The target is thioredoxin: MAHKAIELTDANFEEIINSDKPVLVDFWAEWCGPCRMVGPVVEELAGDYEGRVVVGKVDVDANPQTSAKFGIRSIPTLLVFKNGQVVDKQVGAVPKNVLAQKLDGQLA

The starting nanobody, numbered sequentially along its chain, is: QLQLVESGGGLVQAGGSMRLSCAASRNIIDYVVGWHRQAPGKQRELVAKIDGTVPSYADSVKGRFTISRDNTKNTVYLQMNSLKVEDTAVYYCAALTIGSGDLYWGQGTQVTVSS

Backbone model:
């Protein structure tokens, strides 16, 4: 199955979050158990919101600058951006509908 | 809140051994603890982790590196044997709270393997 969420890095993060669409960003790491449960949910949302929300993932092991910039102190953490600004935040693993409600709130 | 301090790094000849220590400022029983490394010009990568008593390793270090923990000393060790030049990197200790996913990083210790 092709991944629909895009890989965000220290190099491309700023460009992506300044999209004219809301951006959902999943901060994760390979060794994080709960992160592995959230990853598939994030991929589903990328498909469900294709064309309406940009969905991306940041590996905090590989991308320390982005993680530090947004004060990521626990993982998983999901941030919702609008016009380059954080407008919503979810710390910890949650069901898909919780994340969908946050995205729907930004599309109204 | 949790502070992690790495020690034991330095210069070692290829084929040699080195033991890194990660001292935690408090009890670490509720954490997964990992050793990561970042070589010049490369991304930081996980090389070993220990979850409770269960270790796991990156393929590049299996059979050569051993992670262990001593909860009575709040310390995690990385025993590195049969060192290669490509193991040269800054090694970071990191801890992840099992429940809440809180993530803590040490400042790193340099390991240099010379031929």

All structures and binding changes described here are computational predictions, not laboratory measurements.

What does A95R do in the nanobody's CDR3? The mutant ranks far lower than the starting design. A95 only grazes the target's W31, and with arginine there the binder can no longer be placed reliably on the target. A long, charged side chain is probably hard to accommodate here. The starting design remains the template, the best design so far and the basis for the next mutant.

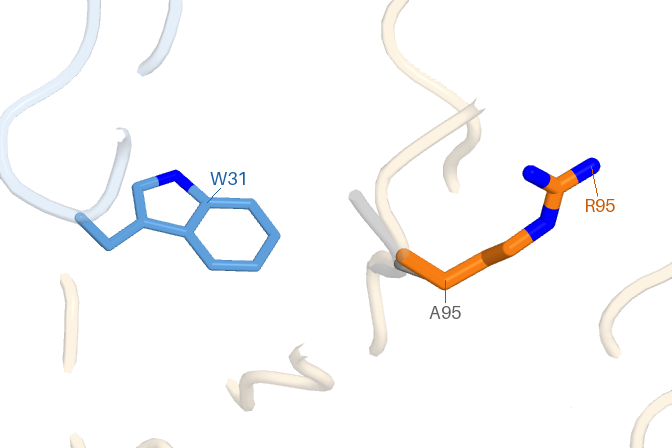
A95R beside target W31, with the mutant laid onto the template's pose, the old side chain in gray, the new one in orange and the target in blue. Each close-up shows one of several predicted models, with close polar atoms joined by dashes; the discussion ignores those that don't recur across predictions.

How about D51E in CDR2? Predicted affinity rises. The substitution keeps the negative charge and adds a methylene, but neither side chain makes lasting contact with the target. Elsewhere, framework residue R44 now rests against the target's P64, so the benefit may be indirect. E51 joins the template.

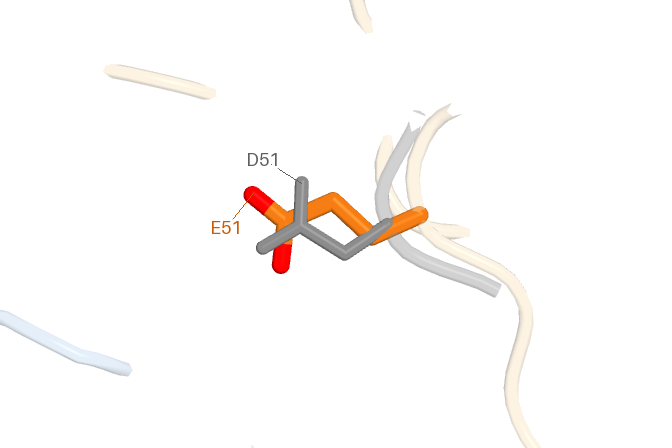
D51E, with no target residue near enough to draw.

What happens when G34A in CDR1 is paired with G101F in CDR3? This mutant is predicted to bind more weakly. A34 packs against target W31, which the glycine only brushes. F101 keeps the backbone hydrogen bond to target I75 and reaches target P34, while the binder's D102 gains a hydrogen bond to target S74. These added contacts do not explain the loss. One or both glycines may allow a backbone shape that suits the site, and both stay in the template.

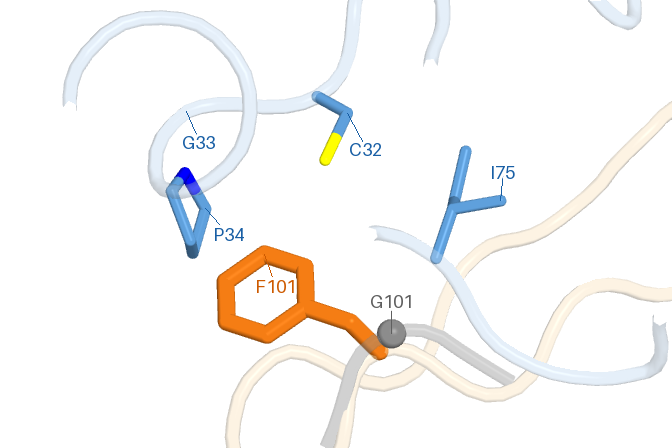
G101F with target residues C32, G33, P34 and I75.

Where do Y31H and V32I, both in CDR1, leave the design? It ranks higher, and both are carried forward. Binder position 31 has no consistent contact with the target as either tyrosine or histidine, and I32 lies against target W31 just as valine does. The contacts offer no clear reason for the gain, and this mutant alone cannot say which substitution is responsible.

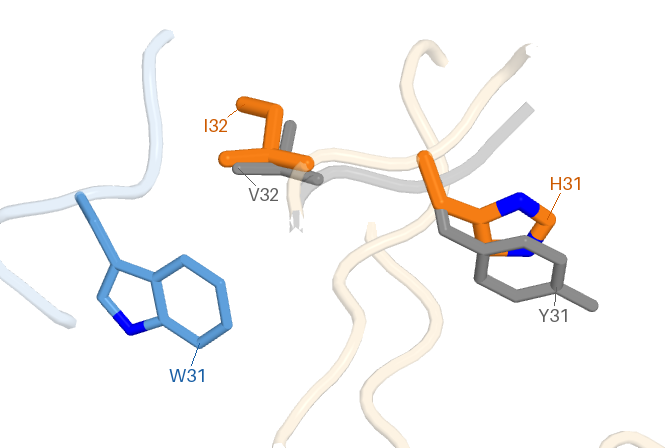
The binder's V32I and Y31H, shown with target W31.

What comes of combining I32W with A95F? Predicted affinity falls sharply. In the template, I32 sits against target W31 and A95 just reaches the same residue. With aromatic rings at both positions, no convincing complex emerges. Crowding around the target's tryptophan is a plausible cause, though either ring could be to blame. Neither is kept.

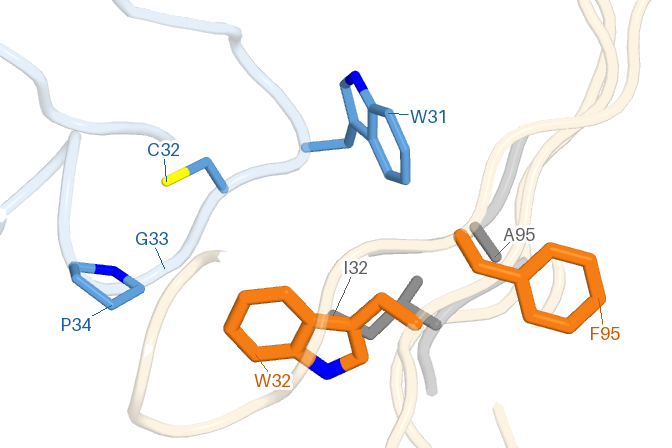
I32W and A95F with target residues W31, C32, G33 and P34.

How does L96F in CDR3 fare? It ranks far below the template. L96 nestles against the target's W31, C32 and I75, a hydrophobic patch formed by loops, whereas the phenylalanine mutant has no dependable binding geometry. Both side chains are nonpolar, so the likely issue is shape: a flat, rigid ring may not fit where a branched leucine does. L96 stays.

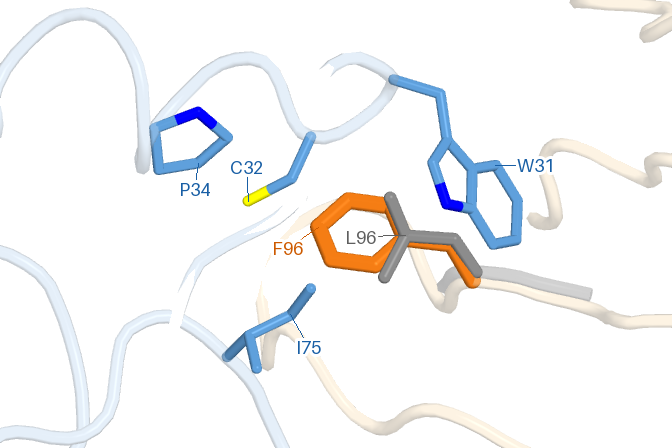
L96F with target residues W31, C32, P34 and I75.

What if I32P is made together with D102G in CDR3? The mutant is predicted to bind much more weakly. P32 makes only glancing contact with target W31, where isoleucine packs against it. D102 lightly touches target R73 and S74, while G102 skims P34, I75 and P76 instead.

The whole binder also shifts. Its H36 loses both its packing and its hydrogen bond with target D61. Its R44 rearranges to lie against D61 and bond with it backbone to backbone, and its Q38 meets target P64. These new contacts apparently cannot make up for the lost ones, and the template is unchanged.

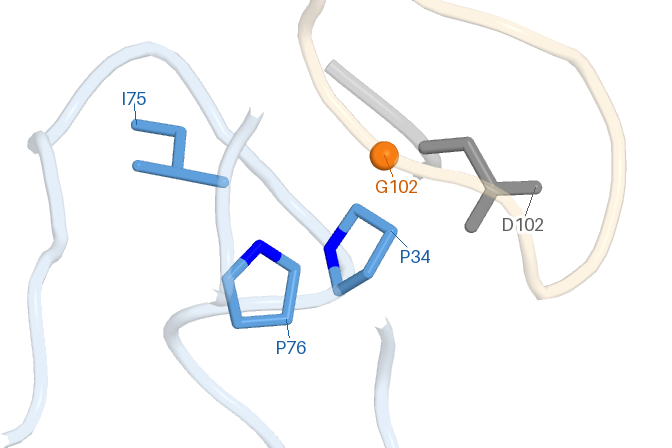
D102G with target P34, I75 and P76, with the template laid onto the mutant's pose.

What is the effect of L96W? Predicted affinity drops steeply, and the mutant is set aside. Leucine's contacts with target W31, C32 and I75 give way to a complex too uncertain to interpret. Together with L96F, this suggests that the patch suits a medium-sized aliphatic side chain better than an aromatic one.

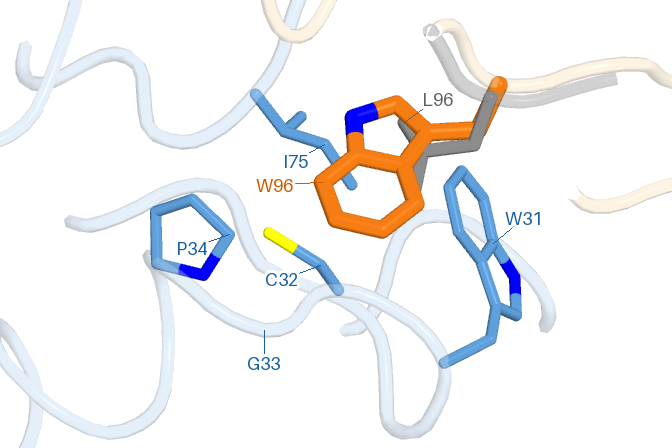
L96W with target residues W31, C32, G33, P34 and I75.

And A94K with G101Y, both in CDR3? The pair ranks far lower. In the template, A94 presses against target W31 and G101 pairs its backbone with that of target I75, but the mutant finds no well-defined position. Lysine may force bulk and charge against the tryptophan, although the tyrosine could also contribute. Both are dropped.

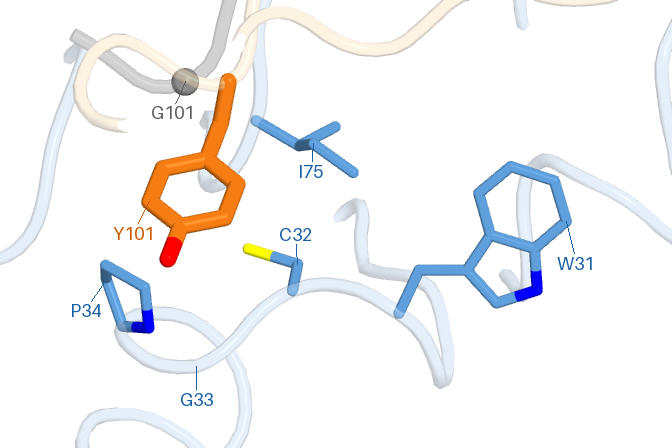
G101Y with target residues W31, C32, G33, P34 and I75.

How does the design respond to G34M plus the CDR3 substitution L103E? Binding is predicted to be far weaker, so neither is retained. G34 sits at the edge of target W31, while L103 lies against that ring and forms a backbone hydrogen bond with target R73. The mutant cannot be positioned with any certainty. Glutamate would put a charge against a nonpolar surface and methionine would need much more room than glycine, so either could account for the result.

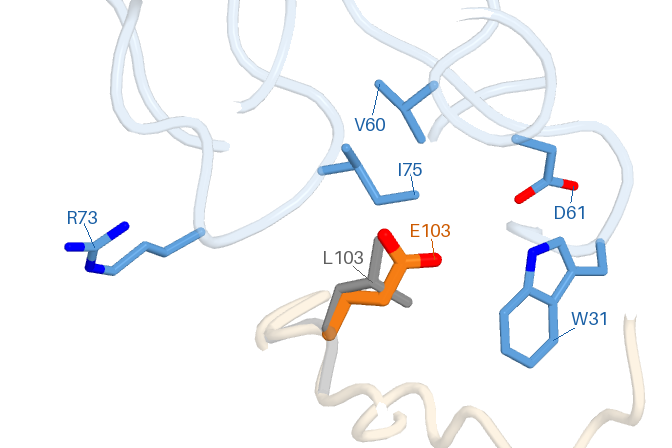
L103E with target W31, V60, D61, R73 and I75, with the mutant laid onto the template's pose.

What does I32V, a return to the starting residue, do? The mutant ranks higher and becomes the template. Both side chains contact target W31, so the preference may reflect a subtle difference in fit. The result also clarifies the earlier pairing of Y31H with V32I. This design differs from the D51E mutant only by Y31H and ranks above it, which points to histidine as the source of that gain, even without a stable contact of its own.

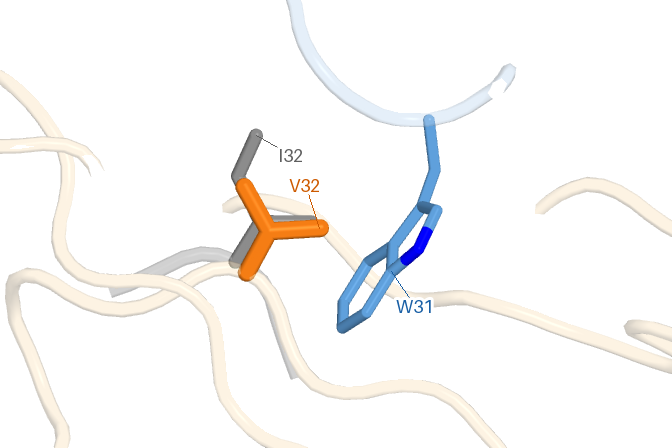
I32V beside target W31.

Does T97S in CDR3 change anything? Predicted affinity stays about the same. Neither threonine nor serine engages the target consistently, which fits with the loss of a methyl group mattering little. The template keeps T97.

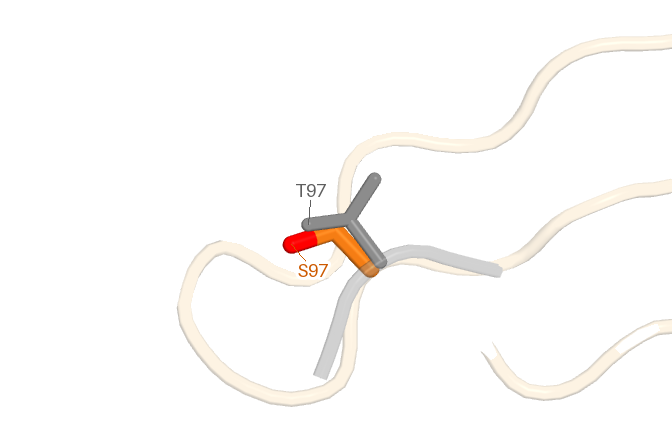
T97S, with no target residue within drawing distance.

What about S56G in CDR2 alongside A95S? This mutant is predicted to bind more tightly, and both substitutions enter the template. Position 56 makes no lasting target contact before or after, and S95 grazes target W31 much as alanine does. The contacts leave the gain unexplained, and it cannot be assigned to either substitution alone.

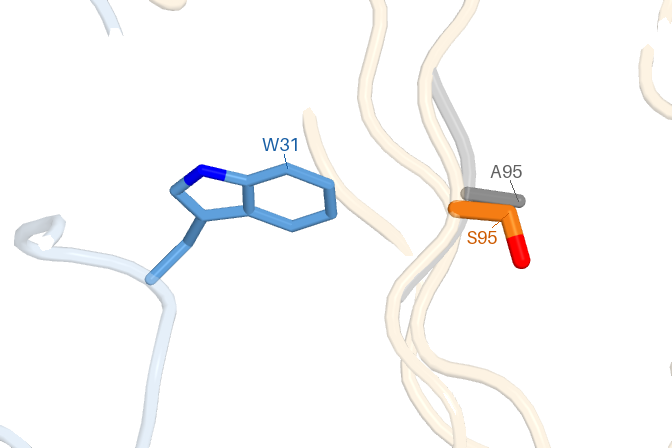
A95S beside target W31.

Where does S95D rank? Far lower than the template, which keeps its serine. S95 has only slight contact with target W31, yet with aspartate there is no trustworthy model of the complex. Arginine has a similar effect at this position, suggesting that charge of either sign is poorly tolerated.

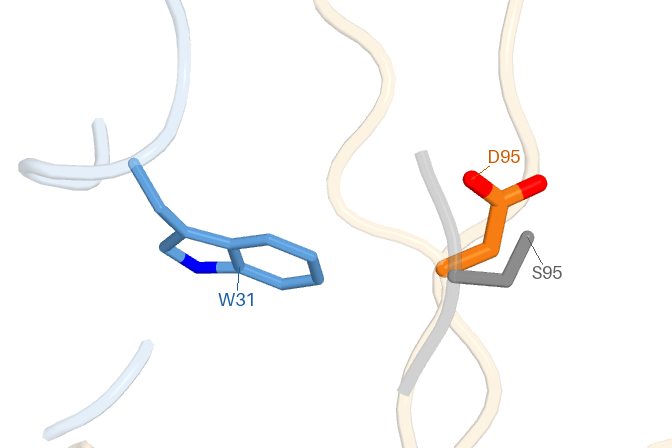
S95D beside target W31, with the mutant laid onto the template's pose.

What follows from K49E in CDR2 combined with L103I? Predicted affinity falls a long way. K49 lies near the target's helical residue R36, another positive charge, and glutamate removes that pairing while gaining contact with target W31. Meanwhile, I103 keeps the backbone hydrogen bond to target R73 but loses leucine's packing against W31. That loss may outweigh any electrostatic relief, though E49 could itself be unfavorable beside the ring. Neither substitution is adopted.

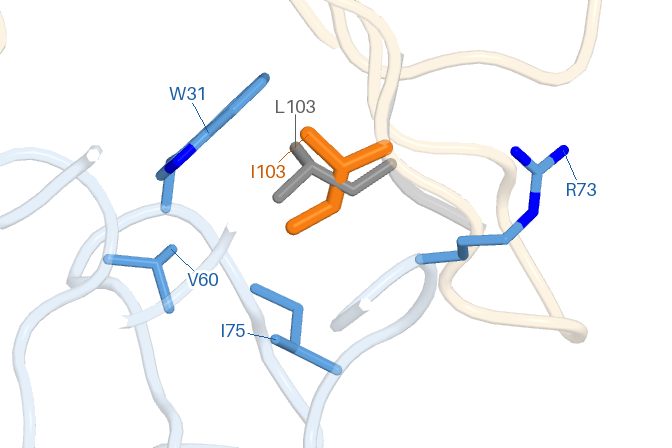
L103I with target residues W31, V60, R73 and I75.

How does S95V compare with the template? It is predicted to bind more weakly, so serine stays. Both residues only brush target W31, and the contacts do not distinguish them. Valine's branching may take up too much space, in keeping with a position where the better designs carry alanine or serine.

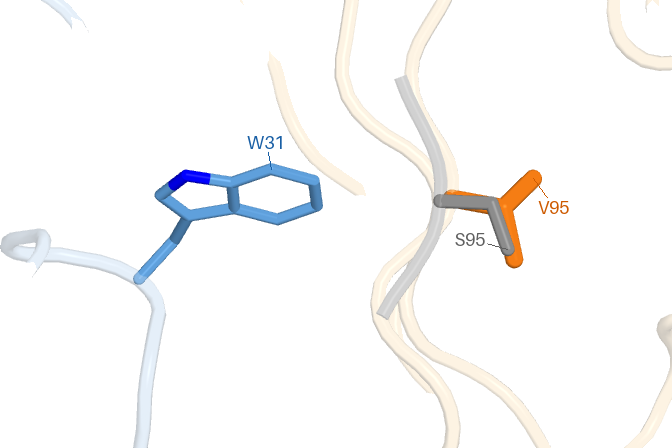
S95V beside target W31.

The best design overall carries Y31H, D51E, S56G and A95S, and it ranks far higher than the start, with a confidently predicted interface.

Its sequence is: QLQLVESGGGLVQAGGSMRLSCAASRNIIDHVVGWHRQAPGKQRELVAKIEGTVPGYADSVKGRFTISRDNTKNTVYLQMNSLKVEDTAVYYCASLTIGSGDLYWGQGTQVTVSS

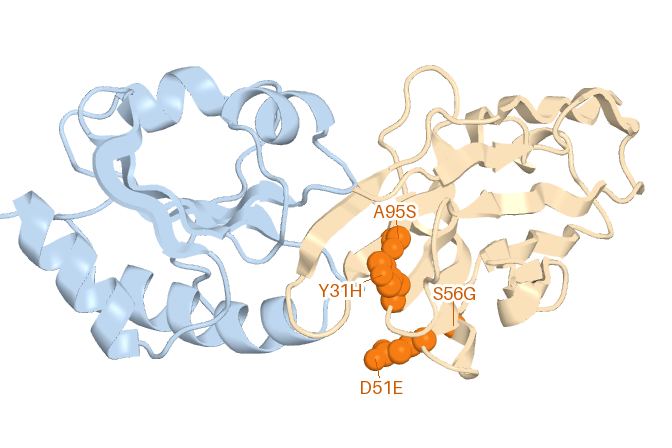
The whole final complex, with thioredoxin in pale blue, the nanobody in pale orange and the side chains that differ from the start as orange spheres.

Against thioredoxin, the predictions favor a close-fitting, largely nonpolar cradle for the target's W31, built from the binder's V32, H36, L46, A94, L96 and L103. Shape appears to matter as much as hydrophobicity. Valine is preferred to isoleucine at 32, and leucine is strongly preferred to phenylalanine or tryptophan at 96, where it also meets target C32 and I75. Alanine at 94, leucine at 103 and glycine at 34 and 101 look worth keeping, although that evidence comes from paired substitutions.

Around this cradle, the modelled binder anchors CDR3 through backbone hydrogen bonds from G101 to target I75 and from L103 to target R73. The framework holds the target's D61, with hydrogen bonds from the polar H36 and R44 and packing from W105, while Q43 and R44 rest against target A62 and P64, respectively. Away from direct contact, the predictions favor H31 and E51, along with G56 when paired with S95.

Binder position 95 does best small and uncharged. The changes to avoid, by these predictions, are charge or bulk there, aromatic rings at 96, and substitutions that crowd or loosen the packing around the target's W31.